Biochemist: How does an antibody grip a site where greasy methionines and aromatic rings lie beside a glutamate and exposed loop backbone? The target is a VOC family protein from Hungatella.

Target sequence: MEFTPYIRFNGSCREAVEFYAKAFGAEQPKFLTFGESGENPAWPMPEEAKKLIMHTEITVKGKKLMFSDTFPGMPYEQGNHITIALMPEDEETARNIFRHLKEGGKAEMELSETAWSSCFGMVTDRYGIGWQINVLREH

Starting Fv: VH: QVQLVQSGAEVKKPGSSVKVSCKVSGGSISKRGINWVRQAPGQGLEWMGRIYPKVDFTNYAQKFQGRVTITADESTSTAYMELSSLRSEDTAVYYCARGTFIEALEIWGQGTMVTVSS VL: DIQMTQSPSSLSASVGDRVTITCQASQDIQSFLNWYQHKPGKAPNLLISDATSLLTGVPSRFSGSGSGTHFTFTISSLQPEDIATYYCQHGNFMDPVTFGQGTKLEIK

The predicted pose of the binder on its target:
């Protein structure tokens, strides 16, 4: 059994995932839109839905993150009670990722040494997604 | 006109694997879900899984998780379903089908009979 | 997983009769339900998508209705060529595809 984050957006998926690919150094993502995947004449979809992302993903150090937009009319609520913890192998990587994620966002806690981490920080990015950066002391 | 053309009938021994192909002609395999559905004699339709080839996104029915592998080759416009550790209960007609985003399966292959016998 | 329960499992009717088959979902699936006709020796044939939308070329005697958890498939005037097994099915790109157990339709 494997847990994979699946993050939904309300129209900003393409821009957010391109931003994450740069921040994490991932390969350029491929996107599948609702328009190219599923419309037929019997039940045409709203024009605004056609460009929205049905599915995309990135791989960072062998781990997947998955993403989509929300189809128009479906419920969407952005919460703040779940964050994604990143555990970079060193402080240089941590600082680079944190700097990228912080651009246009808000550092909830700037990177610093703590009792449990040599480099720990918390950021809400410009798309409203919460991240923790945590470099483990042993490596 | 889009058509799905499947590989021919197969007879297999228990414990072996089968790999059924599904070629899309008259269109691209890339953007639509390619679903695999089977029907054993006297039974209903049973979904096995699907792939969205453009993004290599797969989903499997829980019953087949660990035994089924669904892949696609965009260069040949062909999807594949491989079922391993075959048992006599896996004797069935296997269909590929192309759906919409609500998985309304509009276009079906002709079916591939797989017989598993000693 | 979402479960689809069809009723009845089999049905006998006369030519010209109105035939009704129902399908219940274990949770709210909005209108994401499709109906199929399946005849022996042939691939299944999609008749109705999105609960109510008749596919091109499907005779107007076939119809579907419902939303949420309760759906109905109707043949307004049964014809001899309508002998088949009928399935409801739920799916979308996020969910596993789920078929009902089928309804075998026979002519008296």
């Amino acid at each position: 059994m494997e847990f994979t984050p699946y993050i939904r957006f309300n129209g900003s998926c393409r821009e957010a995932v391109e931003f994450y690919a740069k921040a994490f150094g991932a390969e350029q993502p491929k996107f599948l839109t609702f328009g190219e995947s599923g419309e037929n004449p019997a039940w045409p979809m709203p024009e605004e839905a056609k460009k929205l992302i049905m599915h995309t993903e990135i791989t960072v150090k062998g781990k997947k993150l998955m993403f989509s937009d929300t189809f128009p009319g479906m419920p969407y609520e952005q919460g703040n009670h779940i964050t994604i913890a990143l555990m970079p192998e060193d402080e240089e990587t941590a600082r680079n990722i944190f700097r990228h994620l912080k651009e246009g966002g808000k550092a909830e806690m700037e990177l610093s040494e703590t009792a449990w981490s040599s480099c720990f920080g918390m950021v809400t990015d410009r798309y409203g997604i919460g991240w923790q950066i945590n470099v483990l002391r042993e490596h | 006109q889009v058509q799905l053309v499947q590989s021919g009938a197969e007879v297999k021994k228990p414990g072996s694997s089968v790999k059924v192909s599904c070629k899309v002609s008259g269109g691209s395999i890339s953007k639509r879900g390619i679903n695999w559905v089977r029907q054993a004699p006297g039974q209903g339709l049973e979904w096995m899984g699907r792939i969205y080839p453009k993004v290599d996104f797969t989903n499997y029915a829980q019953k087949f998780q660990g035994r089924v592998t669904i892949t696609a080759d965009e260069s040949t416009s062909t999807a594949y379903m491989e079922l391993s550790s075959l048992r006599s209960e896996d004797t069935a007609v296997y269909y590929c089908a192309r759906g919409t985003f609500i998985e309304a399966l509009e276009i079906w292959g002709q079916g591939t009979m797989v017989t598993v016998s000693s | 997983d979402i479960q689809m329960t069809q009723s009845p499992s089999s049905l006998s009717a006369s030519v010209g009769d109105r035939v009704t088959i129902t399908c219940q979902a274990s949770q709210d699936i909005q209108s994401f339900l499709n109906w199929y006709q399946h005849k022996p020796g042939k691939a299944p044939n999609l008749l109705i998508s999105d609960a109510t939308s008749l596919l091109t070329g499907v005779p107007s005697r076939f119809s579907g209705s419902g939303s949420g958890t309760h759906f109905t498939f109707t043949i307004s005037s049964l014809q001899p060529e309508d002998i088949a097994t009928y399935y409801c099915q739920h799916g979308n790109f996020m969910d596993p595809v789920t078929f009902g157990q089928g309804t075998k339709l026979e002519i008296k």

Structural biologist: It has to cover the nonpolar surface while giving partners to polar groups that lose their water. All the structures and outcomes here are computed, and none is measured. H: and L: mark the antibody's heavy and light chains, each numbered sequentially, and target residues have no prefix.

In the starting model, H:F101 of CDR-H3 lies against F34, G38, W43, M45 and F71. CDR-H2 covers K30 through L32, plus M54 and H55, while CDR-H1 meets the helical E36 and S37. The light chain adds packing on F34, W43, M54 and M74.

Biochemist: What does H:E106->D do in CDR-H3?

Structural biologist: It ranks about the same, so the starting design remains the incumbent. Glutamate hydrogen-bonds to N40 in a target loop. Aspartate, one methylene shorter, has no lasting contact, but L:S49 picks up a hydrogen bond to N40, which may compensate.

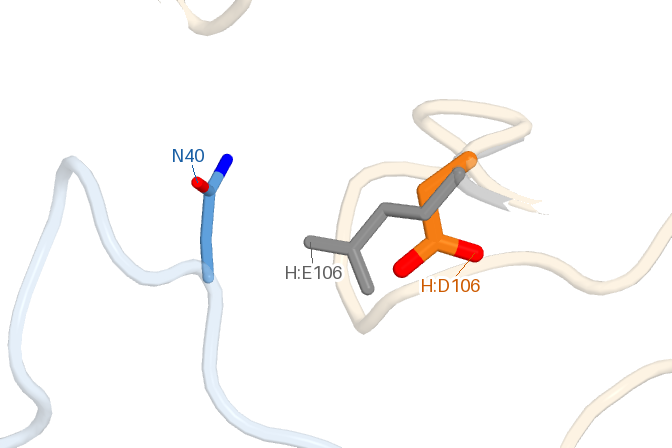
H:E106->D near N40, with the old side chain in gray, the new one in orange and the target in blue. In every panel, a dashed line is a polar contact in that particular model; the text follows the consensus of the predictions, so the two can differ.

Biochemist: What about H:K54->L/H:F57->L/L:S49->K/L:F93->Y, spanning CDR-H2, the light framework and CDR-L3?

Structural biologist: That is a predicted loss, and the mutant is dropped. In the incumbent, H:K54 forms a salt bridge with E36 and a hydrogen bond to the F31 backbone. H:F57 rests on H55, L:S49 on W43, and L:F93 on F34 and M54. The mutant cannot be placed reliably, so its contacts are unknown. Leucine cannot supply lysine's polar interactions, but any of the substitutions could be responsible.

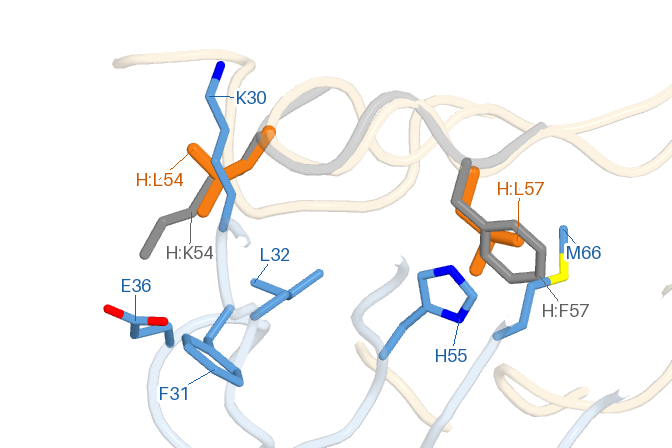
H:K54->L/H:F57->L with target residues K30, F31, L32, E36, H55 and M66.

Biochemist: And L:Q30->F, in CDR-L1?

Structural biologist: It ranks far worse and is discarded. The glutamine only grazes M74, and the mutant has no dependable binding geometry. An aromatic ring near methionine is often favorable, and so faint an original contact doesn't explain this large loss.

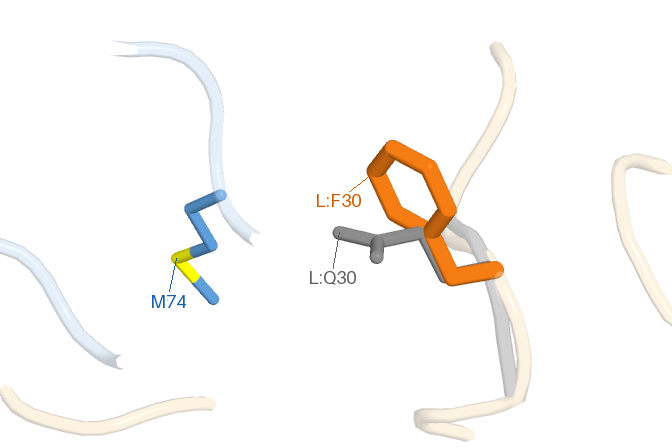
L:Q30->F laid onto the earlier design's pose, beside target M74.

Biochemist: How does H:R32->S in CDR-H1 fare?

Structural biologist: The predicted loss is large, so arginine stays. It lies against S37, where the target's helix gives way to a loop. Serine has much less reach and no charge, so it may fail to support that edge, although the mutant's placement is too uncertain to tell.

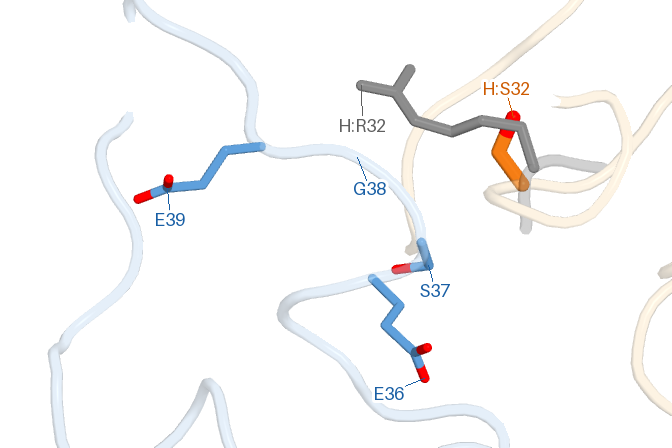
H:R32->S with target residues E36, S37, G38 and E39.

Biochemist: What happens with L:P96->A in CDR-L3?

Structural biologist: It is predicted to be harmless, but brings no gain and isn't kept. Neither residue makes sustained contact with the target, and the loop apparently tolerates losing proline's backbone constraint.

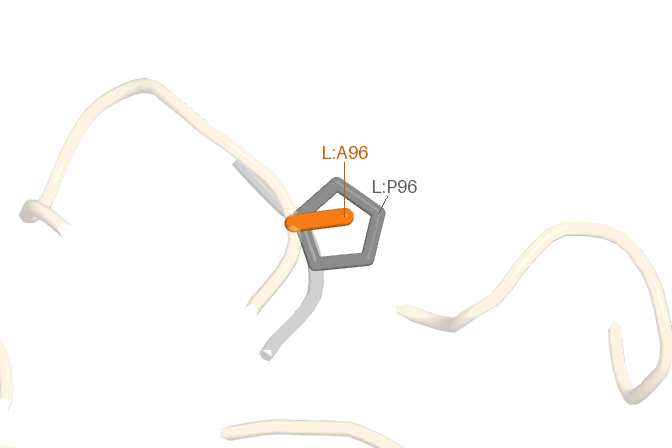
L:P96->A, with no target residue close enough to be drawn.

Biochemist: Back in CDR-H1, what about H:K31->T?

Structural biologist: The modelled interaction gets stronger, and this mutant becomes the incumbent. Lysine packs against E36 and forms a salt bridge with it. Threonine gives up the charge pair but still touches E36, hydrogen-bonds to its backbone and also meets L32. Elsewhere, L:S49 gains a hydrogen bond to N40. A compact side chain that combines packing with a backbone bond may be worth more here than a flexible salt bridge, especially as H:K54 already offers E36 a positive charge.

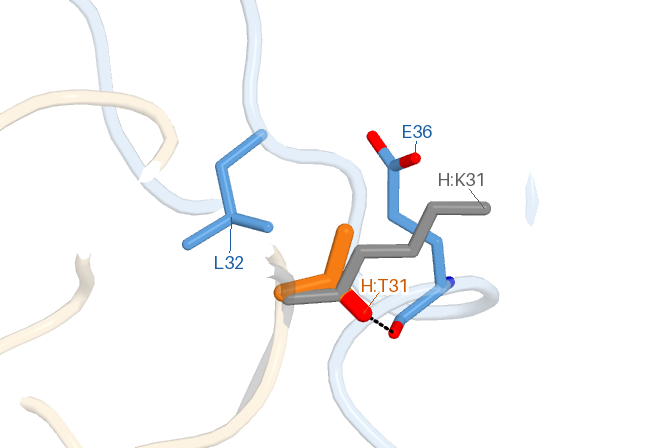
H:K31->T with target residues L32 and E36.

Biochemist: How about H:T100->N/H:E103->D/H:E106->D/L:F93->Y, across CDR-H3 and CDR-L3?

Structural biologist: Together they give a predicted gain, and all are carried forward. L:Y93 preserves phenylalanine's packing on F34 and M54 and adds a hydrogen bond to the M54 backbone. H:T100 leans on N40 in the incumbent, whereas asparagine only brushes S37 through N40. Neither H:E103 nor its replacement holds a contact, and shortening H:E106 removes a marginal one with P41.

The tyrosine hydroxyl is a plausible contributor, since it adds polar bonding without sacrificing the ring. However, no mutant isolates it, and it also appears in the earlier losing combination.

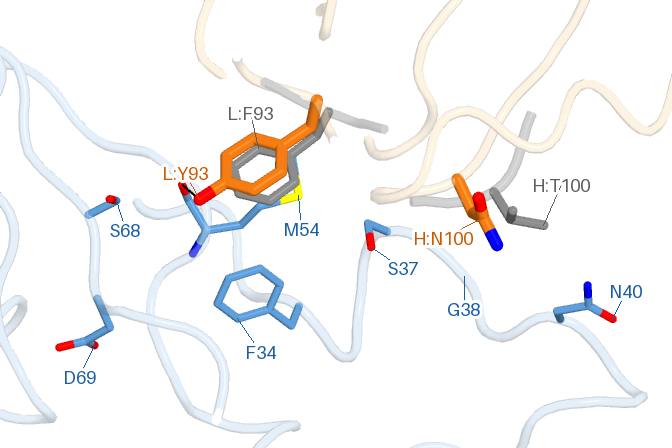
L:F93->Y/H:T100->N with target residues F34, S37, G38, N40, M54, S68 and D69.

Biochemist: What does L:L55->N do in CDR-L2?

Structural biologist: The ranking is essentially unchanged, and the incumbent stands. Leucine just skims N40, and asparagine finds no steady partner. Merely placing one amide near another doesn't ensure a hydrogen bond.

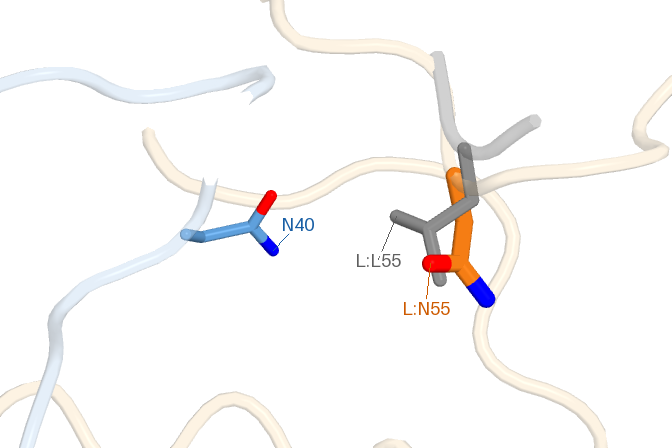
L:L55->N near target N40.

Biochemist: And L:F32->Y in CDR-L1?

Structural biologist: It is predicted to be neutral, so phenylalanine stays. L:F32 touches both W43 and M74 in the target's loops, while tyrosine retains only M74. Its hydroxyl gains no hydrogen bond to the target, and either ring seems adequate here.

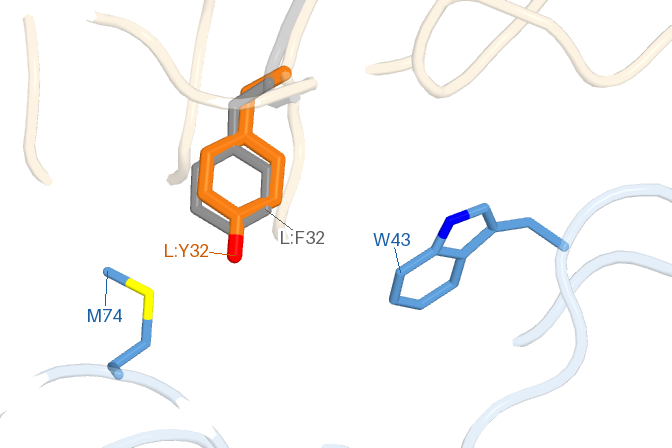
L:F32->Y with target residues W43 and M74.

Biochemist: What about the same exchange in CDR-H2, H:F57->Y?

Structural biologist: That ranks level with the incumbent and isn't adopted. Both rings sit against Y6 and H55, suggesting that the shared aromatic surface does the work. L:M94 gains contact with R8 on a target strand, without an evident benefit.

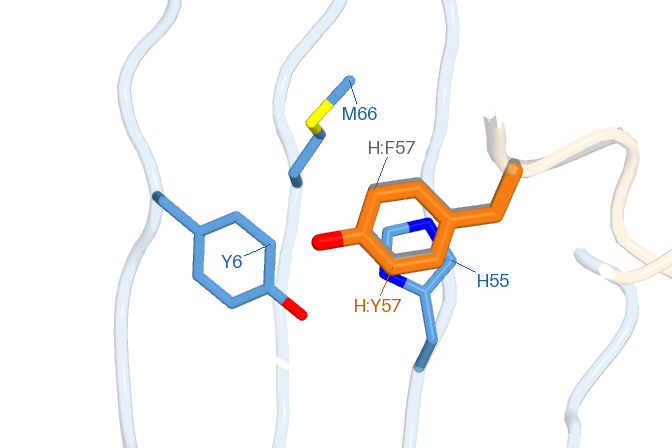
H:F57->Y with target residues Y6, H55 and M66.

Biochemist: Staying in that loop, how does H:Y52->I fare?

Structural biologist: The modelled interaction gets much weaker, and tyrosine is retained. Its ring spans L32 and M54, whereas isoleucine reaches only L32. L:D50 also loses its packing on W43, though L:Q30 gains some on M74. Hydrophobicity alone appears insufficient: a short, branched side chain probably cannot cover this patch as a broad ring does.

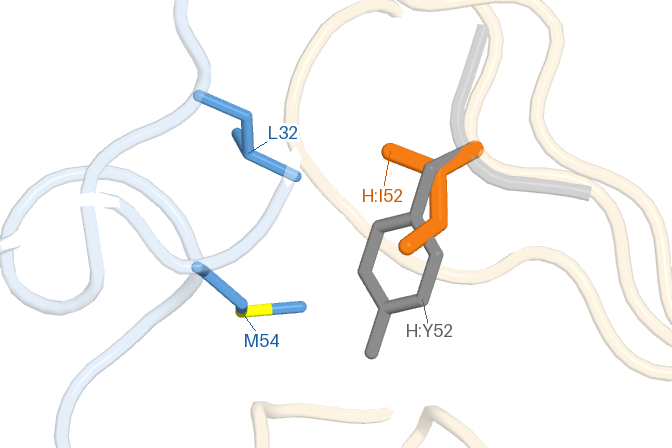
H:Y52->I with target residues L32 and M54.

Biochemist: What comes of L:D50->E in CDR-L2?

Structural biologist: There is no clear predicted gain or loss, so aspartate stays. Both acids lie against W43, and the longer glutamate also hydrogen-bonds to it. The cost of ordering a more flexible side chain may cancel that bond's value.

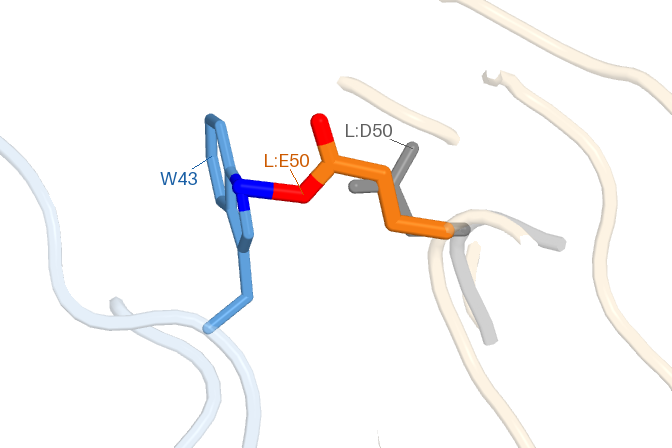
L:D50->E beside target W43.

Biochemist: And H:A104->I in CDR-H3?

Structural biologist: It is predicted to be helpful, making this mutant the incumbent. Alanine has no persistent target contact, while isoleucine reaches N40 and packs against it. Other contacts appear too: H:N100 hydrogen-bonds to the G38 backbone, H:F101 meets S37, and H:F57 meets M54. The extra bulk may fill a gap and settle CDR-H3 against the target loop. Even a polar residue like asparagine offers a surface to pack against.

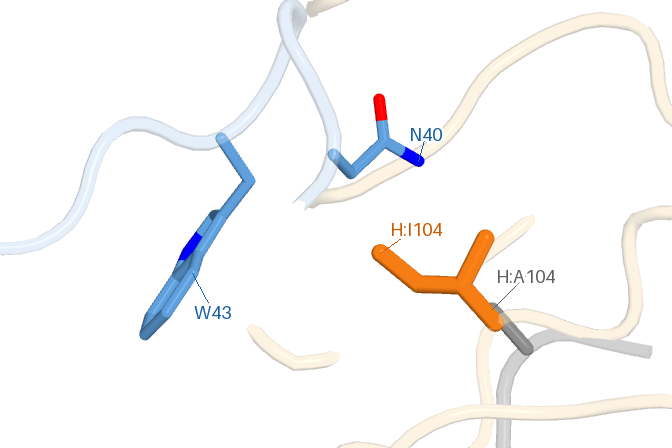
H:A104->I with target residues N40 and W43.

Biochemist: What about H:K54->Q/H:I102->V/L:F32->Y/L:Y93->F, in CDRs H2, H3, L1 and L3?

Structural biologist: The combination ranks worse and is set aside. Glutamine keeps H:K54's bond to the F31 backbone but replaces the E36 salt bridge with a hydrogen bond. Valine still touches W43, as H:I102 does. L:Y32 keeps W43 but loses M74.

In this incumbent, L:Y93 hydrogen-bonds to the backbones of D69 and F71 and touches M74. Phenylalanine loses these contacts while keeping F34 and M54. Elsewhere, H:F57 leaves M54, L:N92 leaves M74, and L:M94 shifts from R8 to Y6. The lost charge pair, backbone bonds and M74 coverage could all contribute. L:F32->Y is neutral alone in an earlier background, but the effects here cannot be separated.

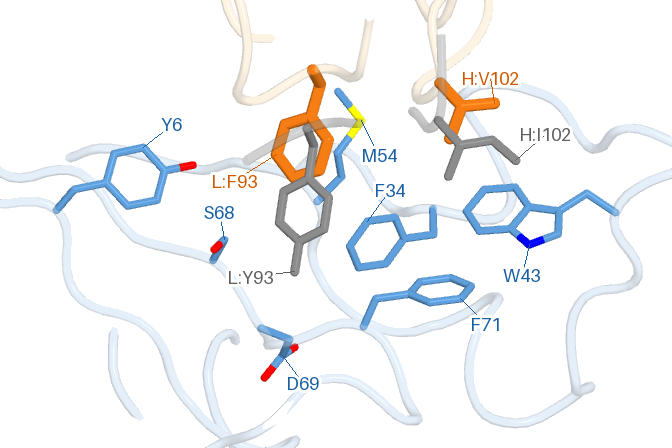
L:Y93->F/H:I102->V with target residues Y6, F34, W43, M54, S68, D69 and F71.

Biochemist: Which design comes out best overall?

Structural biologist: The one carrying H:K31->T/H:T100->N/H:E103->D/H:A104->I/H:E106->D/L:F93->Y. It ranks far better than the start and its interface is confidently predicted, although whether it really binds is unknown.

Final Fv: VH: QVQLVQSGAEVKKPGSSVKVSCKVSGGSISTRGINWVRQAPGQGLEWMGRIYPKVDFTNYAQKFQGRVTITADESTSTAYMELSSLRSEDTAVYYCARGNFIDILDIWGQGTMVTVSS VL: DIQMTQSPSSLSASVGDRVTITCQASQDIQSFLNWYQHKPGKAPNLLISDATSLLTGVPSRFSGSGSGTHFTFTISSLQPEDIATYYCQHGNYMDPVTFGQGTKLEIK

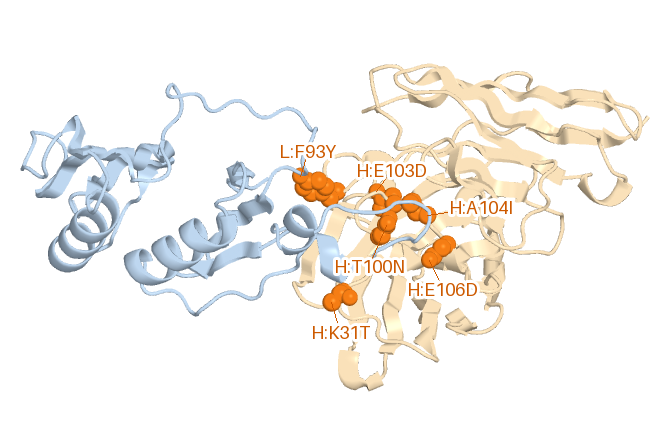
The whole final complex, with the target in pale blue, the binder in pale orange and side chains that differ from the start as orange spheres.

Biochemist: So what does this target want from a binder?

Structural biologist: The predictions favor an aromatic core, with H:Y52 spanning L32 and M54, and H:F101 among F34, W43, M45, M54 and F71. H:V55 and H:I102 add aliphatic packing, on K30 through L32 and on W43 respectively. The case for H:F101, H:V55 and H:I102 rests on contacts, since none is changed alone. Phenylalanine or tyrosine serves at H:F57 and, as a single substitution, at L:F32.

Around that core, they favor side chains that fit closely or bond to target backbone. The clearest evidence is for threonine at H:T31, against L32 and E36, and aliphatic bulk at H:I104, against N40. The amide of H:N100 and the hydroxyl-bearing ring of L:Y93 fit the pattern, as does H:K54 with its positive charge beside E36, but these are changed only in combinations.

They argue against trading H:Y52's ring for isoleucine, shortening H:R32 to serine, or putting phenylalanine at L:Q30, and both mutants that remove H:K54's charge rank worse. An added hydrogen bond alone is no guarantee: the predictions favor polar bonds that come with close packing.